# Designing a Binder for Immunity Protein 41: A Greasy Groove Ringed with Charge

The target is immunity protein 41 from *Ruminococcus*. Proteins of this kind generally protect bacteria from toxins.

The site poses a mixed chemical problem. Its helices present a greasy strip that includes the target's Leu68, Cys71, Leu72, Phe75, Phe90 and Ile94. Around that strip sit charged groups: Arg54, Lys69 and Arg106 are basic, while Asp91, Glu95 and Glu98 are acidic. A loop running from Gly107 to Asp109 adds exposed backbone and another aromatic ring, Phe108. A binder must therefore bury nonpolar surface in the middle and match charge at the edges.

The starting design was a small protein with a flexible, phenylalanine-rich N-terminal segment followed by two helices. In its modelled complex, the segment ran along the target's Gly107 to Asp109 loop, helix 1 crossed the greasy strip, and helix 2 covered the side near the target's His65 and Lys69.

Everything reported here, structures and outcomes alike, was computed by a structure prediction model, and no experiment has tested it.

Target sequence: MDIEEAKLILSDNFNVKGNTLIGIMHEYSRFPKVEFWQAYESIECLAKNKIFSRELAEQVSYCYHNFLKGCLYHFAGGDEYSLDDMPDNFDAYIERLEYIQLYFFRGFDKELDDDMFELERYG

Starting design: RRRRFFFFDNSGLSPEDREFVERLEEVDDRALDLLYLAYFAFVNGESAEEAREAFEEAKDLLNEILAS

Computed backbone of the complex, before any changes:
Amino acid sequence: MDIEEAKLILSDNFNVKGNTLIGIMHEYSRFPKVEFWQAYESIECLAKNKIFSRELAEQVSYCYHNFLKGCLYHFAGGDEYSLDDMPDNFDAYIERLEYIQLYFFRGFDKELDDDMFELERYG
Amino acid sequence: RRRRFFFFDNSGLSPEDREFVERLEEVDDRALDLLYLAYFAFVNGESAEEAREAFEEAKDLLNEILAS
């Protein structure tokens, strides 16, 4: 994934496009694993290349915040909202997104290695 | 929740951009706390309405930060 592709994925997600993580959670009430990893990889690409702007930080935080919102409403919404395909290990997805956001926001002294996490990519 | 040991090395942010990021992180941390509050209420068969209402307040704060 190149930097321009990563920026487009985040921008489309911020605008709630129907083929994005937040767009699918919002419009179709489903936990979209493929689109989760697309959003994750876009943030990772920006973090690895040390790309920062307030616009990008806004879009990354929007992604994390609204991912948490979807999960929260799944548990707190009663009959009004629930996510199809909600994984039992949703907390492992949160951990992945939390760390890639921290990597983007602050950088780390070493590469963020997939072996650090219980959740494998596209798992 | 397991935490990894990392040292932050992003020394390239201006003080203003770092402050902006820190404000975002504070809202995100609150949102995470509220999610787990809702989850634990759900597992215990309790109402999560208070957690949902508090999350809407956290969302409003996020929007205020992003507009500034």

Each variant below was built on the current lead, the best design up to that point, and compared with it.

## 1. Leu35 to Gln

Provided Leu35 to Gln is present, the binder's hold on the target was predicted to loosen, and by a large margin, so the lead kept its leucine. Residue 35 lies in helix 1, where the leucine rested against the target's Leu68, Cys71 and Leu72. With glutamine there, the model could no longer place the residue with any confidence. The likely reason is polarity: glutamine is about as long as leucine, but its amide is poorly suited to a nonpolar pocket.

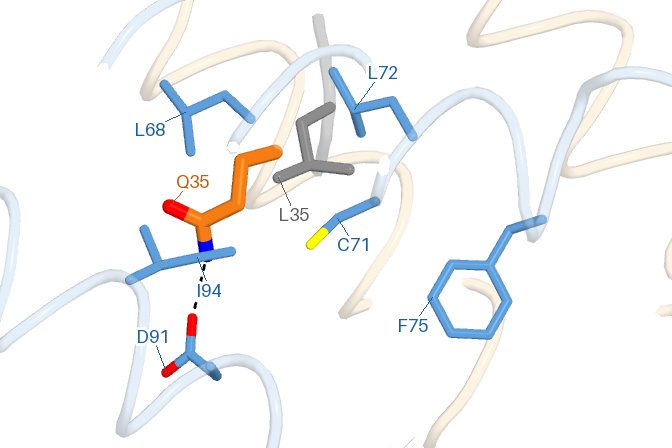
Close-up of Leu35 to Gln, with the old side chain in gray, the new one in orange, and the target's Leu68, Cys71, Leu72, Phe75, Asp91 and Ile94 in blue. Here and below, any dashes link polar atoms that lie close in one sampled model; some don't hold up in repeat predictions, and the text doesn't count them.

## 2. Val21 to Met and Arg52 to Leu

Predicted binding to the target under Val21 to Met with Arg52 to Leu was impaired, and neither substitution was kept. In helix 1, Val21 had touched the target's Phe52 and Phe105; Met21 kept Phe105, lost Phe52 and reached Arg106. In helix 2, residue 52 stayed against the target's Leu72 and Tyr73 after the change. The N-terminal segment also shifted, and Phe7 lost its backbone pairing with the target's Asp109. That loss may have contributed, but the pair cannot be split to say which substitution was responsible.

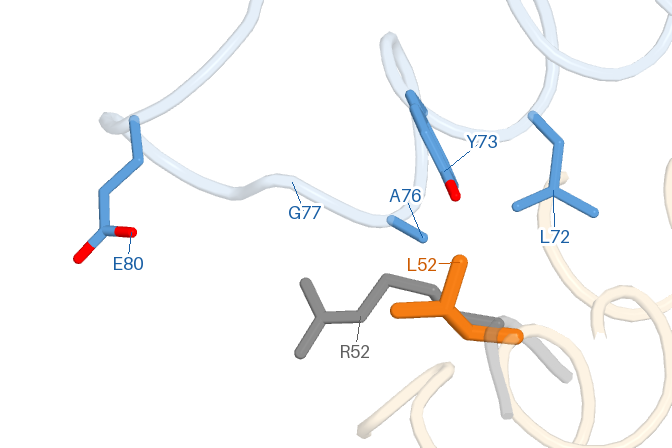
Close-up of Arg52 to Leu, with the target's Leu72, Tyr73, Ala76, Gly77 and Glu80.

## 3. Arg52 to Asn

When introduced into this binder, Arg52 to Asn had almost no predicted effect on binding to the target, and the lead kept its arginine. This variant tested position 52 alone. Asparagine, shorter and uncharged, still lay against the target's Leu72 and Tyr73, just as arginine had. Since the arginine made no salt bridge here, its charge was probably worth little at this spot.

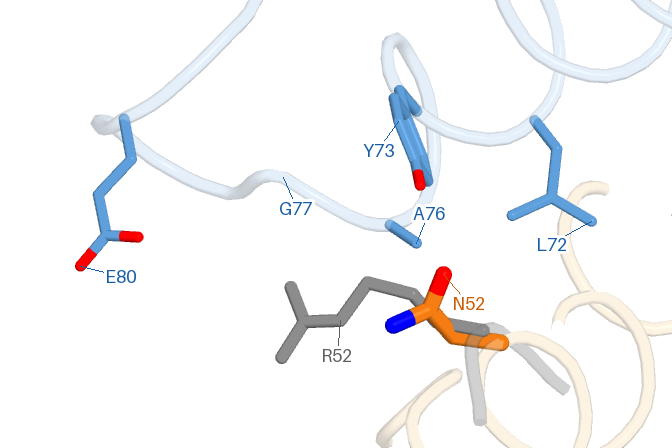
Close-up of Arg52 to Asn, with the target's Leu72, Tyr73, Ala76, Gly77 and Glu80.

## 4. Tyr39 to Asp and Leu66 to Glu

The model's verdict on Tyr39 to Asp with Leu66 to Glu, set against the current lead: it underperformed badly, and both substitutions were dropped. In helix 1, Tyr39 had rested on two aromatic rings of the target, Phe75 and Phe90. Near the end of helix 2, Leu66 had touched the target's Glu58. Neither new side chain could be placed confidently. Both changes plausibly hurt, since Asp39 puts a small charged group among aromatic rings and Glu66 puts an acid beside an acid, but their shares cannot be separated.

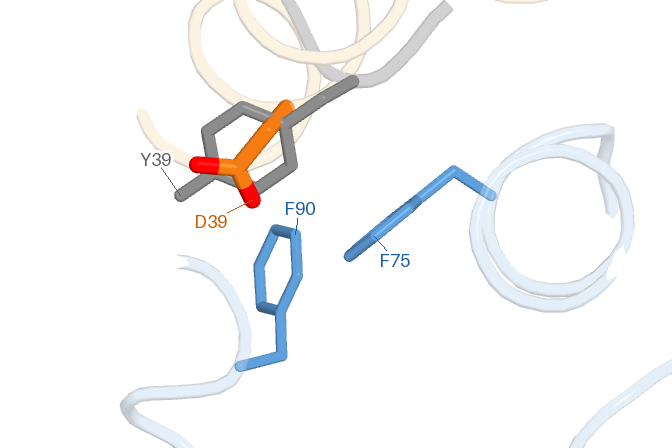
Close-up of Tyr39 to Asp, with the target's Phe75 and Phe90.

## 5. Phe42 to Arg

Phe42 to Arg was expected to improve binding, and it was carried forward into a new lead. Residue 42 sits late in helix 1, where the phenylalanine had lain against the target's Phe75. The arginine kept that contact, and its side chain added a hydrogen bond to the backbone of the target's His74. Arginine probably suits this position because its long chain can cover a ring while its charged end makes a polar contact. Elsewhere in the model, the binder's Glu22 formed a salt bridge with the target's Arg106.

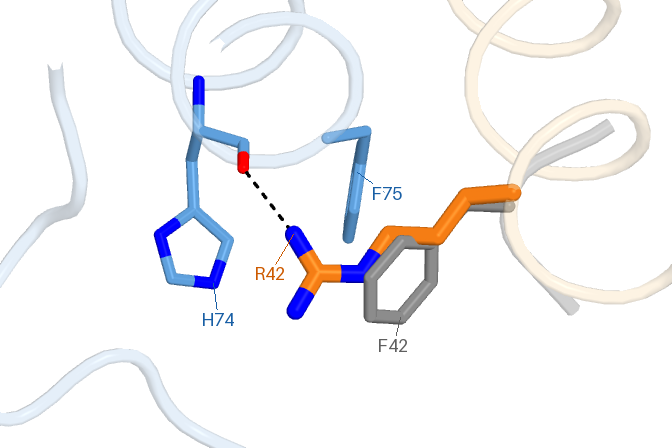
Close-up of Phe42 to Arg, with the target's His74 and Phe75.

## 6. Glu56 to Pro

Provided Glu56 to Pro is present, the binder's hold on the target was predicted to loosen severely, and the lead retained Glu56. This residue is in helix 2, where the glutamate had hydrogen-bonded to the target's Tyr73. The proline made no lasting contact with the target, and the whole binder settled into a shifted pose. Proline disrupts helices and cannot replace the lost hydrogen bond; either effect, or both, could lie behind the result.

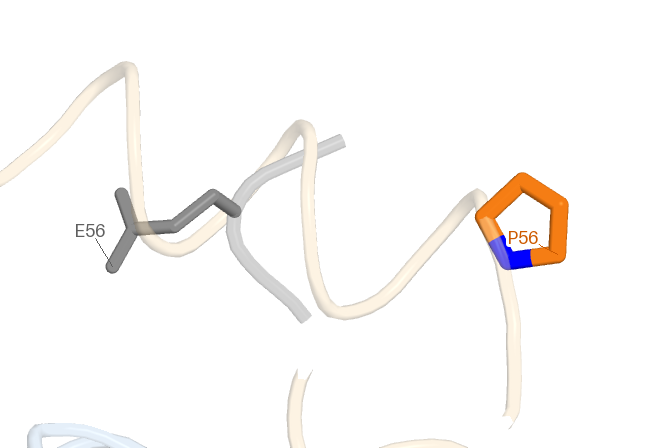
Close-up of Glu56 to Pro, with the old binder laid onto the new pose; no target residue is close enough to be drawn.

## 7. Glu22 to Asp

Predicted binding to the target under Glu22 to Asp was improved, and the aspartate joined Arg42 in the lead. Residue 22 is in helix 1, and both acids formed a salt bridge with the target's Arg106. The substitution thus shortened the side chain by one carbon without changing its charge or its partner. Nearby, the binder's Asn10 and Val21 gained contact with Arg106, while the backbone hydrogen bond from Glu16 to the target's Arg54 disappeared. These mixed changes do not clearly explain why the shorter acid did better.

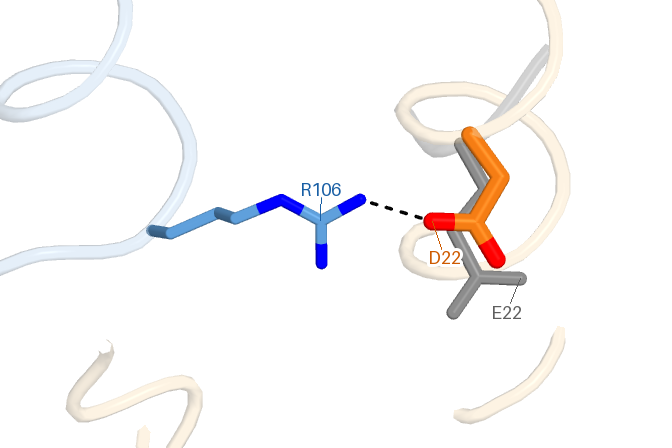
Close-up of Glu22 to Asp, with the target's Arg106.

## 8. Asp22 to His and Lys59 to Arg

When introduced into this binder, Asp22 to His together with Lys59 to Arg impaired predicted binding to the target, so Asp22 and Lys59 stayed. His22 lost the salt bridge to the target's Arg106 and found no stable replacement. In helix 2, Arg59 behaved much like the lysine before it, touching the target's His65 while holding a positive charge close to the target's Lys69. The lost salt bridge is a reasonable suspect, though the two changes were never tested apart.

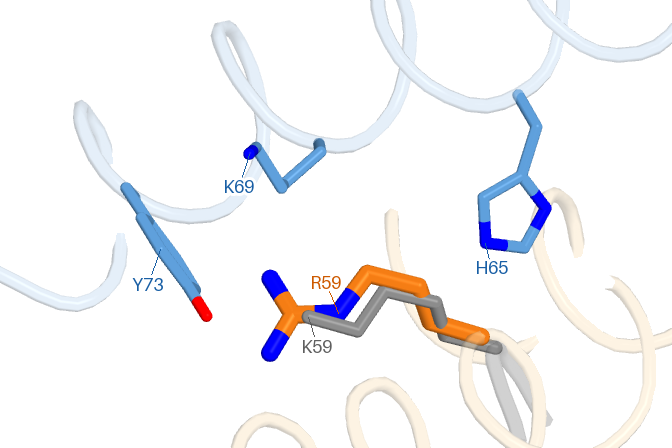
Close-up of Lys59 to Arg, with the target's His65, Lys69 and Tyr73.

## 9. Glu25 to Ala

The model's verdict on Glu25 to Ala, set against the current lead: it underperformed, and the glutamate remained. From helix 1, Glu25 had touched the target's Leu102 and formed a salt bridge with Arg106. Alanine kept no steady contact with the target. As the only substitution made, it points to a useful role for Glu25, probably because alanine has neither the reach nor the charge to engage Arg106.

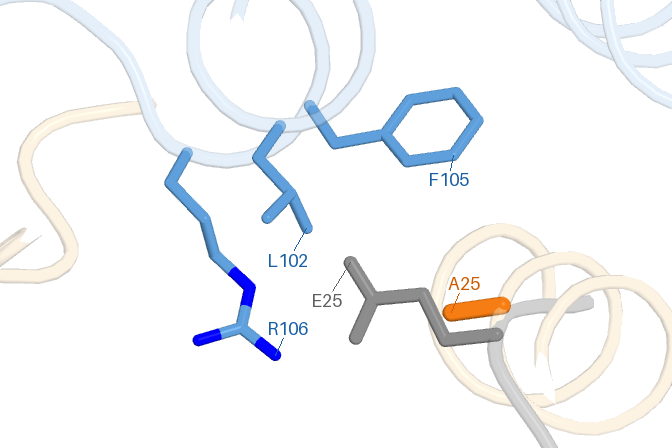
Close-up of Glu25 to Ala, with the target's Leu102, Phe105 and Arg106.

## 10. Phe8 to Glu

Phe8 to Glu was expected to weaken binding, and Phe8 was retained. In the N-terminal segment, this phenylalanine had rested against the target's Leu102, Arg106 and Phe108. The glutamate kept only slight contact with Arg106 and Phe108 and none with Leu102. An acid near an arginine might look attractive, but here it formed no salt bridge, and it probably could not make up for the lost aromatic surface.

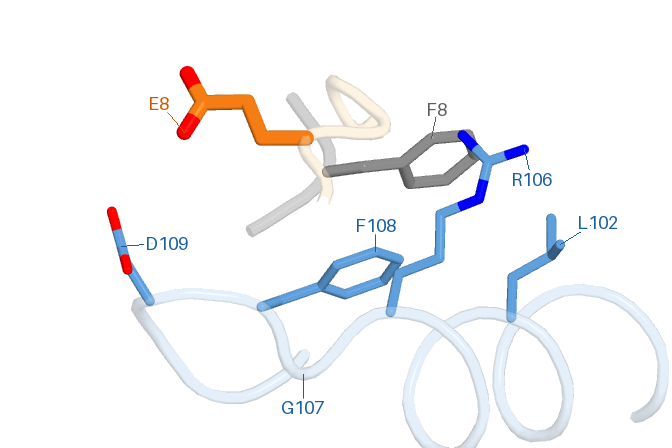
Close-up of Phe8 to Glu, with the target's Leu102, Arg106, Gly107, Phe108 and Asp109.

## 11. Tyr39 to Met and Phe55 to Ser

Provided Tyr39 to Met and Phe55 to Ser are present, the binder's hold on the target was predicted to loosen, and both original residues stayed. Met39 still touched the target's Phe75 and Phe90. In helix 2, Phe55 had covered the target's His65, Leu68, Lys69 and Leu72, whereas Ser55 reached only Leu72. Serine's small size makes it the likelier source of the loss, but the paired test leaves that unproven.

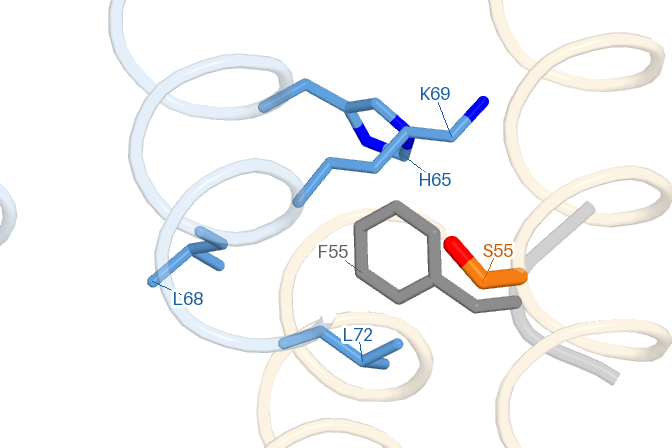
Close-up of Phe55 to Ser, with the target's His65, Leu68, Lys69 and Leu72.

## 12. Arg1 to Gln and Ala38 to Ile

Predicted binding to the target under Arg1 to Gln with Ala38 to Ile was strongly impaired, and neither substitution was adopted. At the N-terminus, Arg1 had formed a salt bridge with the target's Glu98, which the uncharged glutamine lost. In helix 1, Ala38 had touched the target's Leu72; the isoleucine touched Leu72, Phe75 and Ala76. More nonpolar contact therefore did not rescue the variant. The larger side chain may have crowded the interface, but the contacts do not settle which change did the damage.

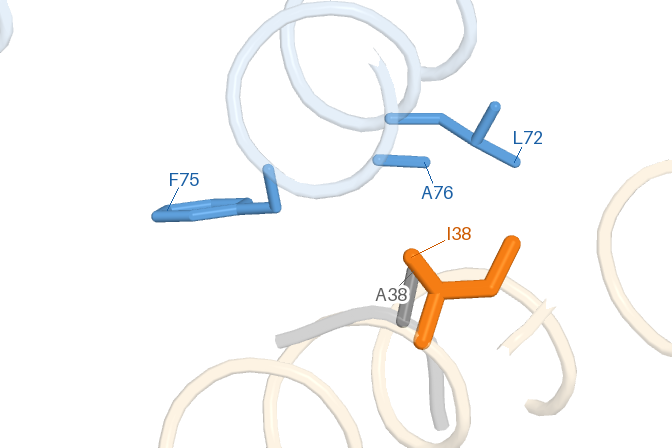
Close-up of Ala38 to Ile, with the target's Leu72, Phe75 and Ala76.

## 13. Asp28 to Gln

When introduced into this binder, Asp28 to Gln had little predicted effect on binding to the target, and the lead kept its aspartate. From helix 1, both side chains touched the target's Tyr64 and hydrogen-bonded to its Gln101. The glutamine also reached His65. Because the hydrogen bond survived without the negative charge, polarity probably matters more than charge here.

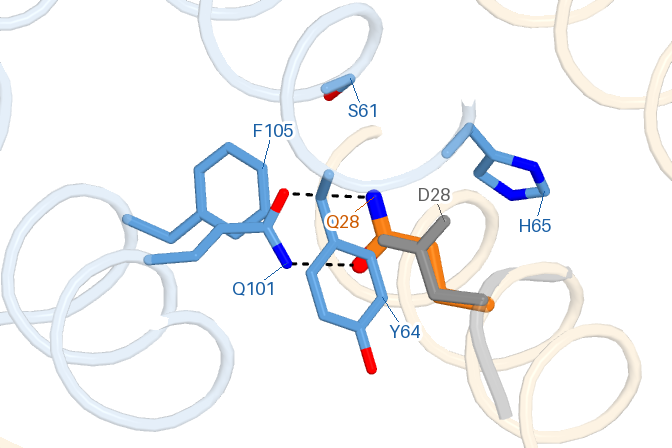
Close-up of Asp28 to Gln, with the target's Ser61, Tyr64, His65, Gln101 and Phe105.

## 14. Phe7 to Trp

The model's verdict on Phe7 to Trp, set against the current lead: it roughly matched it, and Phe7 stayed. In the N-terminal segment, both residues used their backbone to hydrogen-bond with the target's Asp109, and both lay against that same residue. The larger aromatic ring gained no new partner, which fits the flat result.

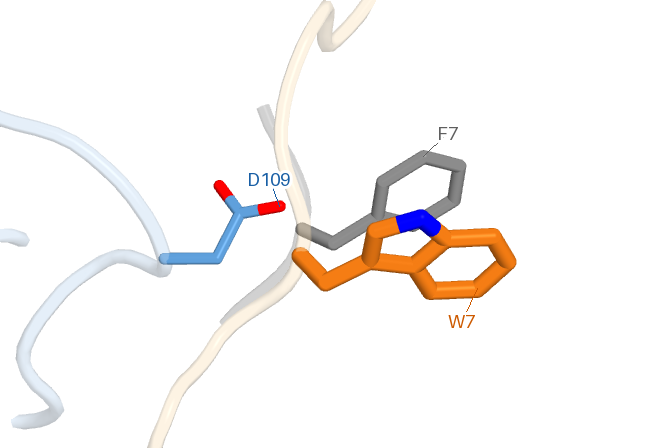
Close-up of Phe7 to Trp, with the target's Asp109.

## 15. Phe20 to Trp and Lys59 to Glu

Phe20 to Trp with Lys59 to Glu was expected to improve binding, and both substitutions entered the lead. In helix 1, Trp20 touched the same target residues as Phe20, Arg54 and Ala57. In helix 2, Lys59 had sat near the target's Lys69, positive beside positive; Glu59 formed a salt bridge with that lysine and still touched His65. The charge reversal offers the clearer explanation, but tryptophan's share is unknown. The gain came even though Phe6 lost its contacts with the target's Tyr99, Phe108 and Lys110.

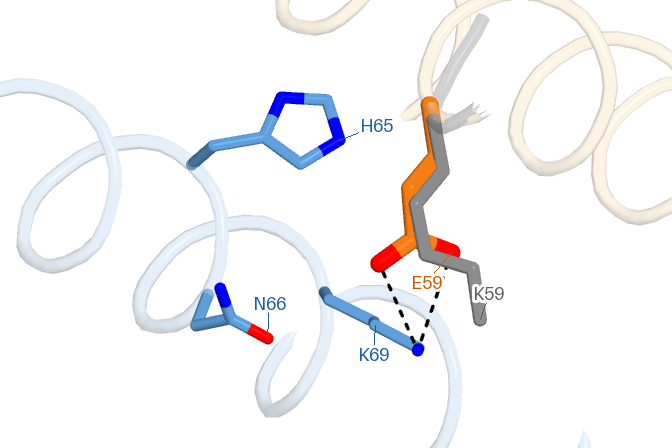
Close-up of Lys59 to Glu, with the target's His65, Asn66 and Lys69.

## 16. Phe7 to Asp

Provided Phe7 to Asp is present, the binder's hold on the target was predicted to stay about the same, and the lead was left unchanged. By this stage, Phe7 lay against the target's Arg106 and Phe108. The aspartate had no steady contact with the target, while the neighboring Phe8 gained contact with Phe108. That nearby gain may have offset the loss.

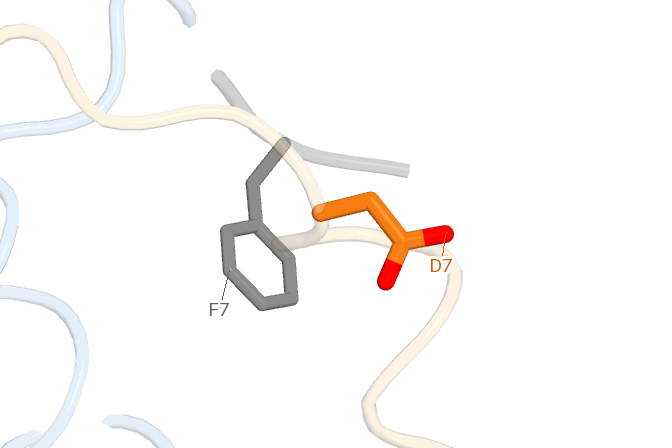
Close-up of Phe7 to Asp, with the old binder laid onto the new pose; no target residue is close enough to be drawn.

## The final design

The best design overall was the lead that came out of the Phe20 and Lys59 variant. It carried four substitutions relative to the start: Phe20 to Trp, Glu22 to Asp, Phe42 to Arg and Lys59 to Glu. It was predicted to bind far better than the starting design, with a confidently modelled interface.

Final design: RRRRFFFFDNSGLSPEDREWVDRLEEVDDRALDLLYLAYFARVNGESAEEAREAFEEAEDLLNEILAS

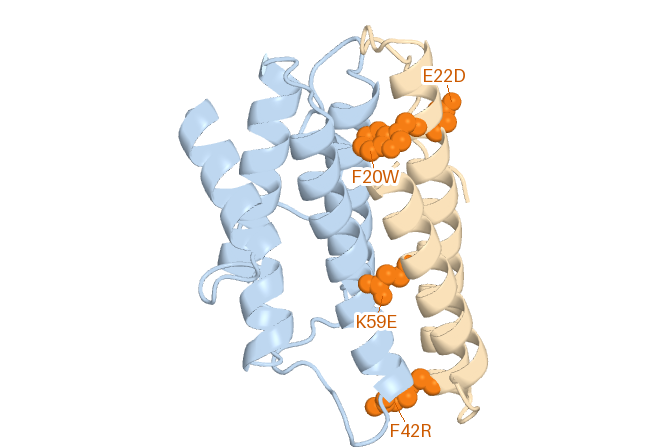
The whole final complex, with the target in pale blue, the binder in pale orange, and the side chains that differ from the start shown as orange spheres.

## What this target wants from a binder

The predictions favor a nonpolar core on helix 1. Position 35 needs a greasy side chain such as leucine against the target's Leu68, Cys71 and Leu72, and the polar glutamine was costly. Tyrosine served well at position 39 beside Phe75 and Phe90; aspartate and methionine there appeared only in weaker pairs, so their own effects remain uncertain. The same doubt covers position 55 on helix 2, where a large aromatic looks preferable to serine, and position 38, where alanine looks safer than isoleucine.

Around that core, the predictions favor matched charge. Acids at positions 22 and 25 suit the target's Arg106, with aspartate preferred over glutamate at 22 and alanine disfavored at 25. An acid at 59 probably suits Lys69 better than a base does, though the glutamate was tested only alongside Trp20. At position 42, arginine did better than phenylalanine by combining contact with Phe75 and a hydrogen bond to the backbone of His74.

Some positions look forgiving. Position 7 accepted phenylalanine, tryptophan or aspartate, position 28 accepted aspartate or glutamine, and position 52 accepted arginine or asparagine. Position 8 was less tolerant, favoring phenylalanine over glutamate.

What to avoid follows from the same predictions: polar groups in the greasy strip, proline at position 56 in helix 2, and the loss of acids that face Arg106. Extra contact alone is a poor guide, since the variant with isoleucine at 38 touched more of the target at that position and still fared far worse.